Recognition of a DUF2513 Protein by a Nanobody

The target was a DUF2513 domain-containing protein from Bacillota, and the sequence used may represent one domain of it.

Target sequence: MGQLHIKGRILQLINENKALWDYEVADKILVEYNLTSDYWKKTVRVTLTDLYSSGLIESLEEKLDDGKHFEQDKILFKFAMTGFGLSRMRDTALL

The site combined helical residues (N15, G83, L86, S87 and R90), strand residues (E58, L60, E61, K78 and M81) and loop residues (K18 and A19). The binder was a nanobody of 113 residues, numbered sequentially along the chain rather than by an antibody scheme.

Starting nanobody: DVQLQASGGGSVQAGGSLRLSCVASQNIDDFYDVGWYRQVPGSQRERVALIAGDYINYAGSVEGRFTISRDNAKNSIYLQMNNLKPEDSAVYYCRALSENEYWGQGTQVTVSS

A model of the two together, with the target as the first chain:
């Protein structure tokens, strides 16, 4: 596999940038993986939800989408790594 | 081994100000984030303010009244608390996060009406 799995790369992006909005993560992934459709934006969002529910990332700030990112009135989240997430990244060699 | 030492708490009348200090045993830039949390008896610790790289976040209840800052030369973070209210009374803890989570011992802030 020539590229890192998207889930692992999302964790790296959040760690490197310290705090990122979900749409910022999506934008970076789509550019990095040369993806262009709204399907992939939603896929990144679902992946972020999975990481959040697993305790690997946490939300620092929320706001409503004005329709410019995913969908009007969806809640946007600014994500950061948790201590558990940082430990998991070390244990899986993502650092 | 990381050590954090918080100080600057005390008693103050409502409307007053206090400045909390936290000295780390290493450079603040070594951490993923640093911040201040507070706890009243019977409740969970709540985030008051956080610095993560260039990002700064405040709890809504303190925004506009509290300011977090750091001085890397002194391995320190600060919390300037202005216009204090009785509901700000709590034990305040500094926290630093890396692969491990480190907490200071806490410093009591008591605001009387």
């Amino acid at each position: 596999m020539g590229q890192l799995h998207i889930k692992g790369r999302i964790l790296q992006l959040i760690n490197e940038n310290k705090a990122l909005w979900d749409y910022e993560v999506a934008d970076k992934i789509l550019v990095e993986y040369n993806l262009t459709s709204d399907y992939w934006k939603k896929t990144v969002r679902v992946t972020l939800t999975d990481l959040y529910s697993s305790g690997l990332i946490e939300s620092l700030e929320e706001k409503l989408d004005d329709g410019k990112h995913f969908e009007q009135d969806k809640i946007l989240f600014k994500f950061a790594m948790t201590g558990f997430g940082l430990s998991r990244m070390r244990d899986t060699a993502l650092l | 081994d990381v050590q954090l030492q918080a100080s600057g708490g005390g008693s103050v009348q409502a409307g007053g100000s206090l400045r909390l200090s936290c000295v780390a045993s290493q450079n603040i830039d070594d951490f993923y984030d640093v911040g201040w949390y507070r706890q009243v008896p019977g409740s969970q610790r709540e985030r008051v303010a956080l610095i993560a790289g260039d990002y700064i976040n405040y709890a809504g209840s303190v925004e506009g009244r509290f300011t977090i800052s750091r001085d890397n030369a002194k391995n320190s973070i600060y919390l300037q608390m202005n216009n204090l209210k009785p509901e700000d009374s709590a034990v305040y803890y500094c926290r630093a996060l890396s692969e491990n989570e480190y907490w200071g011992q806490g410093t009591q802030v008591t605001v009387s009406s």

All structures and binding effects described here were predicted by computation, not measured in a laboratory. Each trial made one swap in the reference, the best design up to that point, and was compared with it.

Trial 1. E99G, in the binder's CDR3, ranked worse than the starting design. The glutamate had rested against target R90 and formed a salt bridge with it, whereas glycine only grazed target G83, L86 and R90. Removing the side chain probably cost both a charge pair and some contact surface.

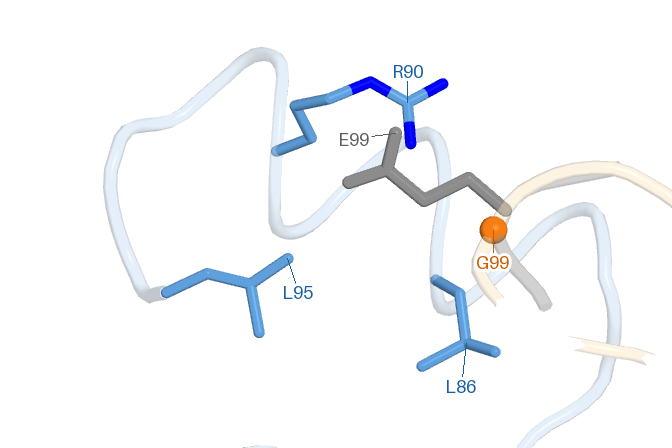
E99G is shown near target L86, R90 and L95, with the old side chain in gray, the new residue in orange and the target's residues in blue. Dashes in these pictures mark polar contacts in a single prediction; only those that persist from model to model count as bonds in the text.

Trial 2. Y32N, in CDR1, was predicted to boost binding and became the reference. The tyrosine had lain against target N15, K18, A80, M81 and L86, with hydrogen bonds to the backbone of K18 and M81. Asparagine kept the L86 contact and hydrogen-bonded to N15, while binder A52 came to rest on target K18. The smaller side chain may have let the neighboring loop settle closer, outweighing the lost contacts.

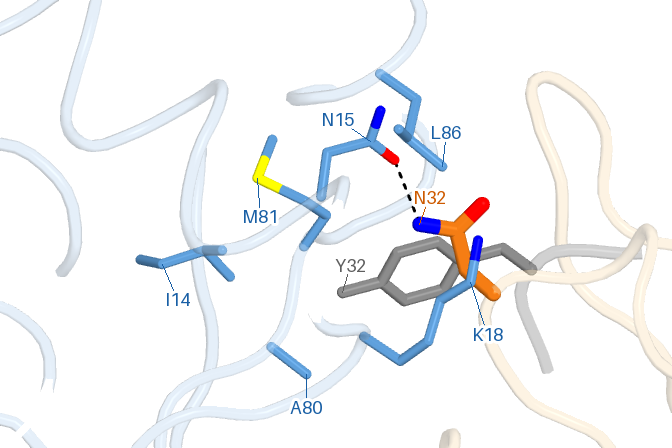
Y32N is shown among target N15, K18, A80, M81 and L86.

Trial 3. E101D, in CDR3, scored about level with the reference and was not kept. Neither acid made a lasting contact with the target, so shortening the side chain apparently mattered little.

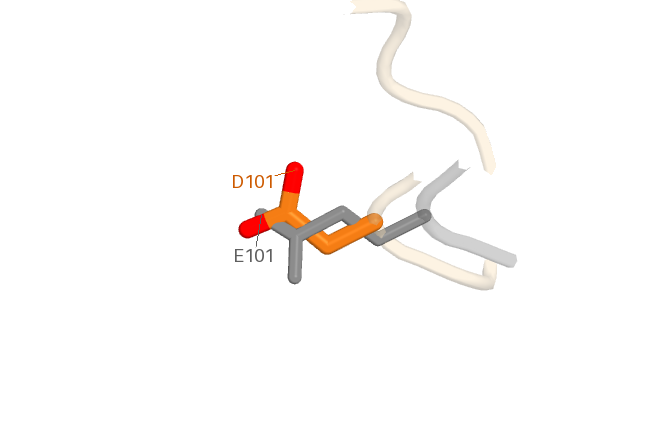
E101D is shown with no target residue close enough to be drawn.

Trial 4. N32F, in CDR1, was far inferior by the score. Asparagine had hydrogen-bonded to target N15 and leaned on L86, but the variant could not be placed on the target with confidence. Phenylalanine restores the bulk of tyrosine with no polar group, which plausibly suited this partly polar spot poorly.

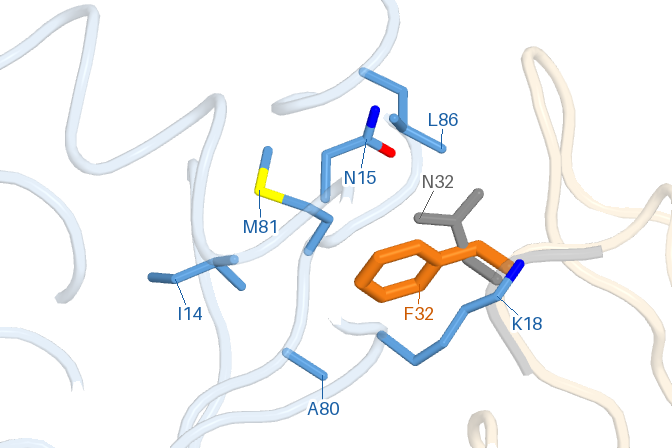
N32F is shown among target N15, K18, A80, M81 and L86.

Trial 5. D33N, in CDR1, scored above the reference and replaced it, joining Y32N. The aspartate had sat close to target E58, bringing two negative charges together. Asparagine, similar in size but neutral, only brushed E58, and binder framework residue R47 gained a contact with target L60. Relief of charge repulsion was the likely benefit.

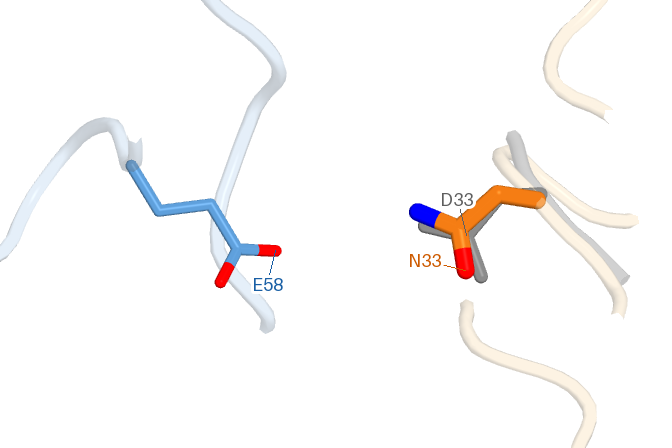
D33N is shown beside target E58.

Trial 6. A52S, in CDR2, ranked far worse. Alanine had rested on target K18, whereas serine hydrogen-bonded to that residue's backbone, and binder R47 lost its contact with target L60. A small nonpolar contact may have suited this position better than a hydroxyl group, which must shed water to form its bond.

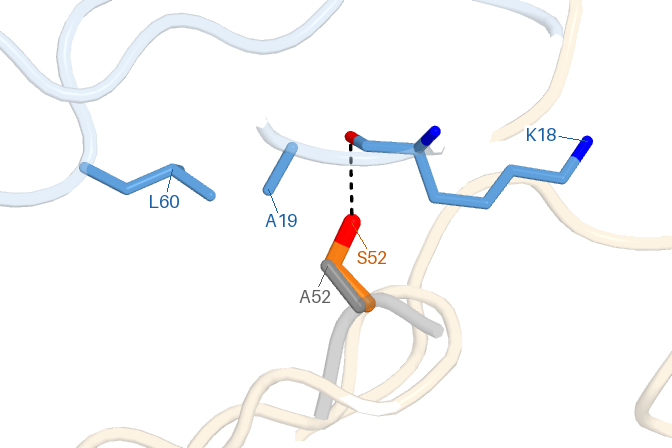
A52S is shown near target K18, A19 and L60.

Trial 7. N33Y, in CDR1, was predicted to diminish binding. Where asparagine had scarcely reached target E58, tyrosine hydrogen-bonded to it and pressed against both E58 and A80. These added contacts did not explain the decline, although the ring may have been too bulky to sit comfortably.

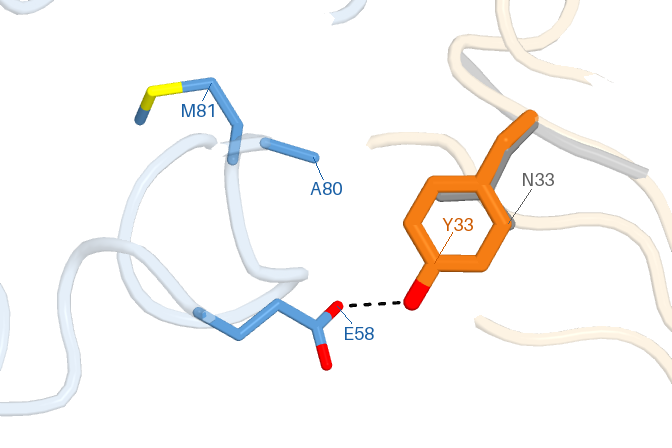
N33Y is shown near target E58, A80 and M81.

Trial 8. E99Q, in CDR3, scored below the reference. By this stage the glutamate lay against target L86, S87 and R90, with a hydrogen bond to S87 and a salt bridge to R90. Glutamine still met L86 and R90 but offered R90 only a hydrogen bond. The S87 interactions disappeared, as did the contact of binder R47 with target L60. Because the two side chains are nearly alike in shape, the result pointed to the value of the negative charge.

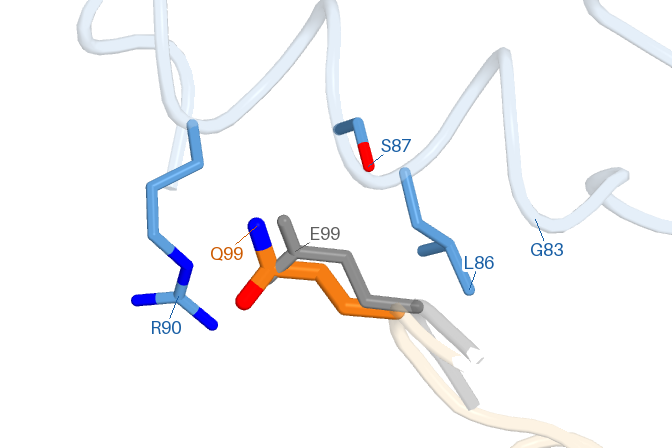
E99Q is shown near target G83, L86, S87 and R90.

Trial 9. E99R, at the same position, proved far inferior by the score. The binder's arginine lay against target R90, replacing the salt bridge with a meeting of positive charges, and repulsion probably contributed to the fall. The contacts with target L86 and S87 were lost, along with that between binder R47 and target L60.

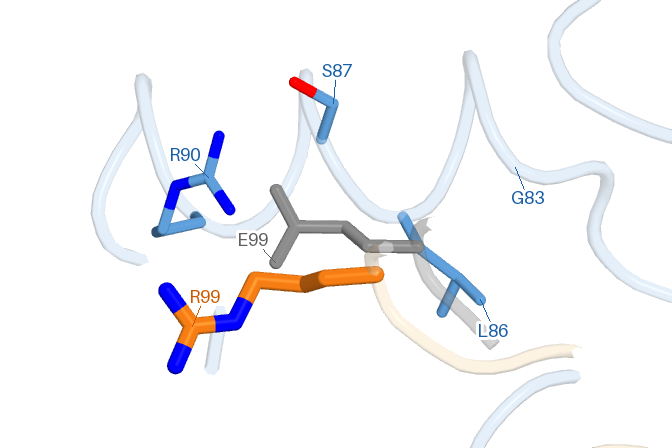
E99R is shown near target G83, L86, S87 and R90.

Trial 10. S98Y, in CDR3, scored far below the reference. Serine had lightly touched target G83 and L86, and tyrosine did no more than graze L86. Elsewhere, binder R47 gained a salt bridge with target E58, and binder L97 settled on target T82 and L86. However, binder N32 and E99 both lost their close contact with L86, and the salt bridge from E99 to target R90 broke. The large ring seemed to have shifted the interface at the expense of more useful interactions.

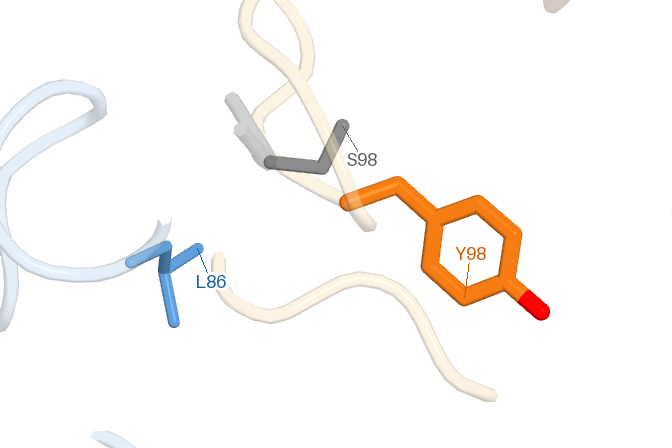
S98Y is shown beside target L86.

Trial 11. A52N, in CDR2, ranked far worse. No reliable binding arrangement emerged, so what replaced the alanine's contact with target K18 was unknown. Taken with the serine result, this suggested little tolerance here for a larger, polar side chain.

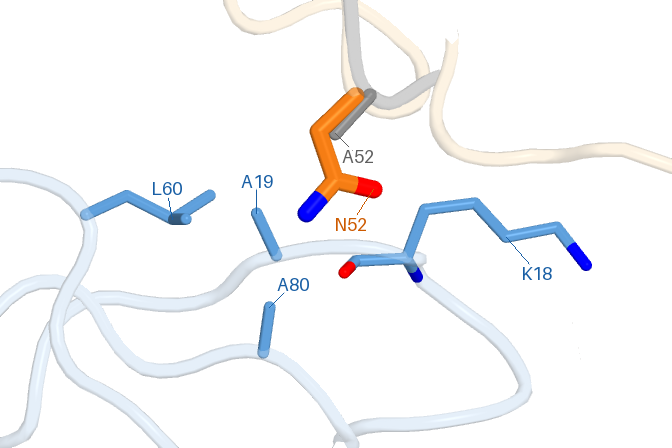
A52N, overlaid on the earlier design's pose, is shown near target K18, A19, L60 and A80.

Trial 12. E99K, in CDR3, was predicted to diminish binding greatly. Lysine gave up the glutamate's interactions with target L86 and S87 and hardly reached R90. The backbones of binder D29 and F31 gained hydrogen bonds to target K18, and binder L97 met target L86, but these did not compensate. As with arginine, a positive charge appeared ill suited to the neighborhood of R90.

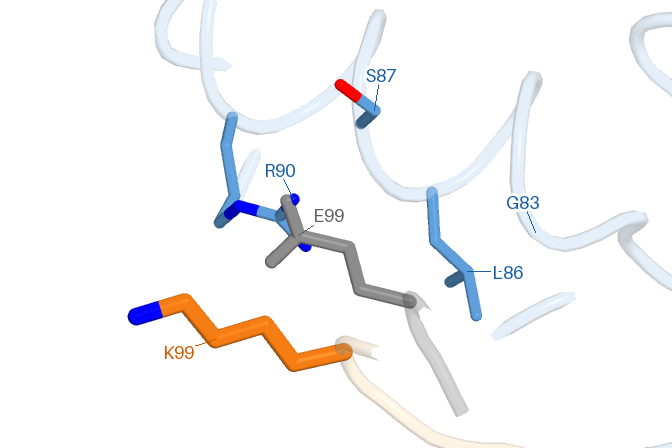
E99K is shown near target G83, L86, S87 and R90.

Trial 13. E99T, again in CDR3, was inferior by the score. Threonine hydrogen-bonded to target R90 but lacked the salt bridge and the contacts with L86 and S87, and binder R47 again parted from target L60. Like glycine and glutamine, this neutral residue did less harm than the positive ones, consistent with losing an attraction without adding a repulsion.

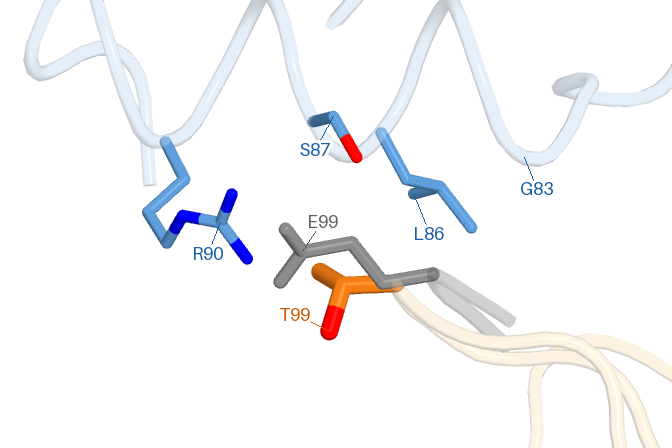
E99T is shown near target G83, L86, S87 and R90.

Trial 14. N32E, in CDR1, fell far below the reference in score. Glutamate formed a salt bridge with target K18 and lay against M81 and L86, but the hydrogen bond to N15 was lost, as was the contact of binder R47 with target L60. A longer, charged side chain beside nonpolar residues may have cost more than the salt bridge returned.

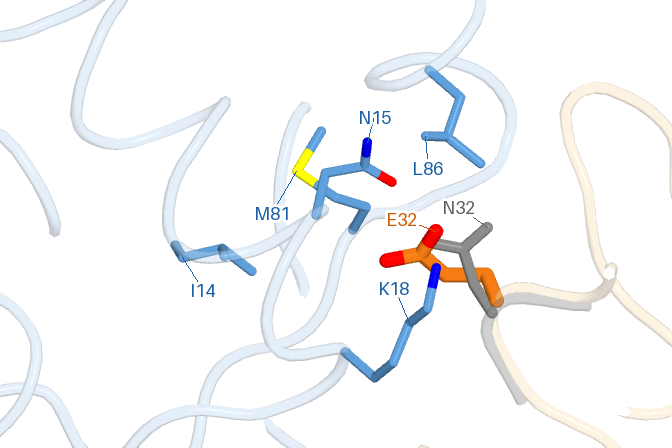
N32E is shown among target N15, K18, M81 and L86.

Trial 15. G53E, in CDR2, ranked far worse. Glycine had only skimmed target K18, and glutamate lay against it without forming a salt bridge. The contacts offered no clear explanation, though the loop may have needed glycine's backbone freedom.

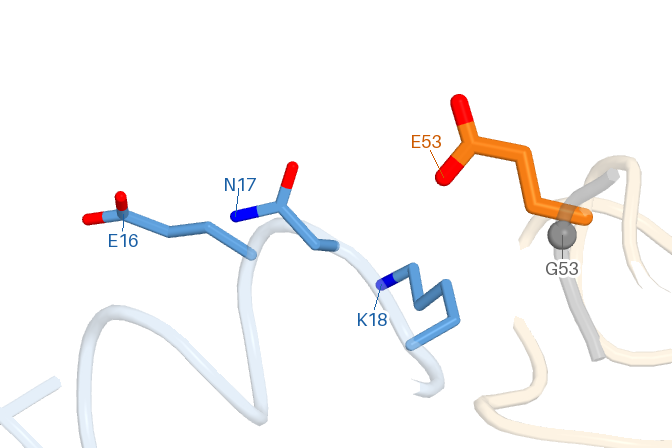
G53E is shown near target E16, N17 and K18.

Trial 16. D29S, in CDR1, left predicted binding essentially unchanged and was not carried forward. Neither residue held a steady contact with the target, so the charge at this position seemed unimportant.

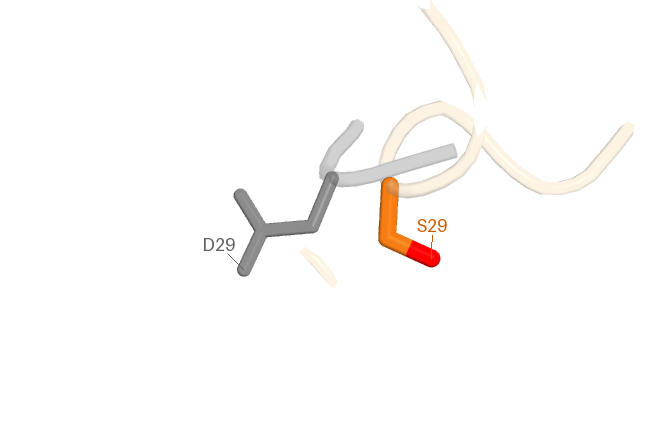
D29S is shown with no target residue close enough to be drawn.

Trial 17. L97I, in CDR3, was far inferior by the score. Leucine had lightly touched target E58, M81 and G83, while isoleucine brushed only G83. So small a contact change hardly accounted for the drop, but branching nearer the backbone may have disturbed the loop.

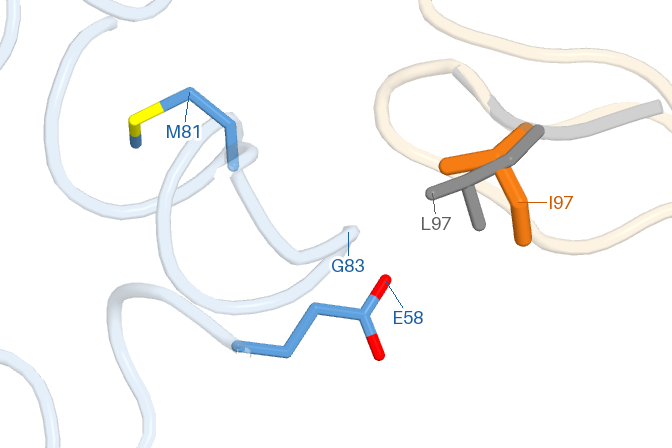
L97I is shown near target E58, M81 and G83.

Trial 18. N32F, now made in a reference carrying N33, again ranked far worse. The asparagine's hydrogen bond to target N15 and contact with L86 gave way to a complex too uncertain to interpret. Phenylalanine thus fared poorly with either aspartate or asparagine at binder position 33.

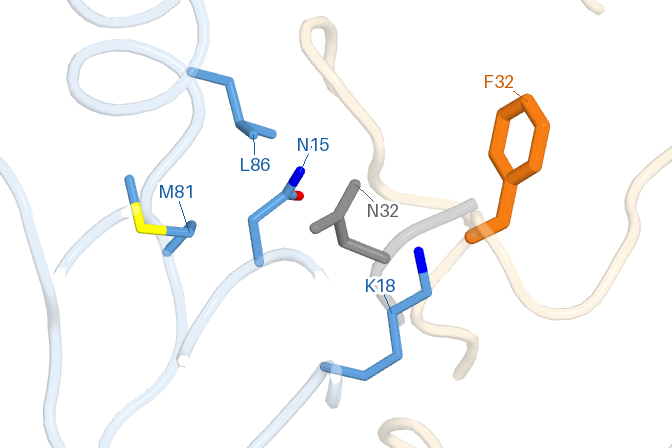
N32F, overlaid on the earlier design's pose, is shown near target N15, K18, M81 and L86.

The best design overall was Y32N/D33N, from trial 5. It ranked far better than the start, and its interface was predicted with moderate confidence.

Final nanobody: DVQLQASGGGSVQAGGSLRLSCVASQNIDDFNNVGWYRQVPGSQRERVALIAGDYINYAGSVEGRFTISRDNAKNSIYLQMNNLKPEDSAVYYCRALSENEYWGQGTQVTVSS

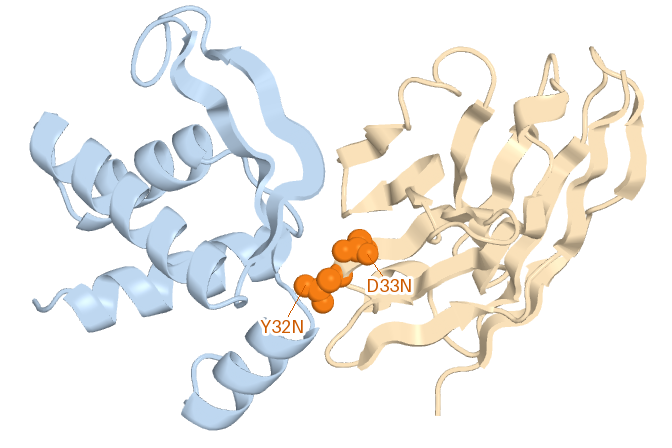
The final complex is shown with the target in pale blue, the binder in pale orange and the side chains that differ from the start as orange spheres.

Against this target, the predictions favored a compact, neutral amide at binder position 32 to meet target N15 and L86, alanine at 52 against target K18, and glutamate at 99 to engage target L86, S87 and R90. Beside target E58, a small uncharged residue suited binder position 33. Binder R47, L50 and Y55 gathered on target L60, with R47 hydrogen-bonding to its backbone and Y55 also meeting target A19 and K78 and hydrogen-bonding to E61. These three were never swapped, so their preferences remained untested.

On the binder, the predictions disfavored aromatic or acidic side chains at 32 and 33, polar ones at 52, and loss or especially reversal of the charge at 99. They also favored retaining G53, L97 and S98 over the replacements tried, despite their light contacts, while the swaps at 29 and 101 made little difference. An added hydrogen bond or salt bridge was no assurance of better predicted binding, and size and charge had to suit the surroundings.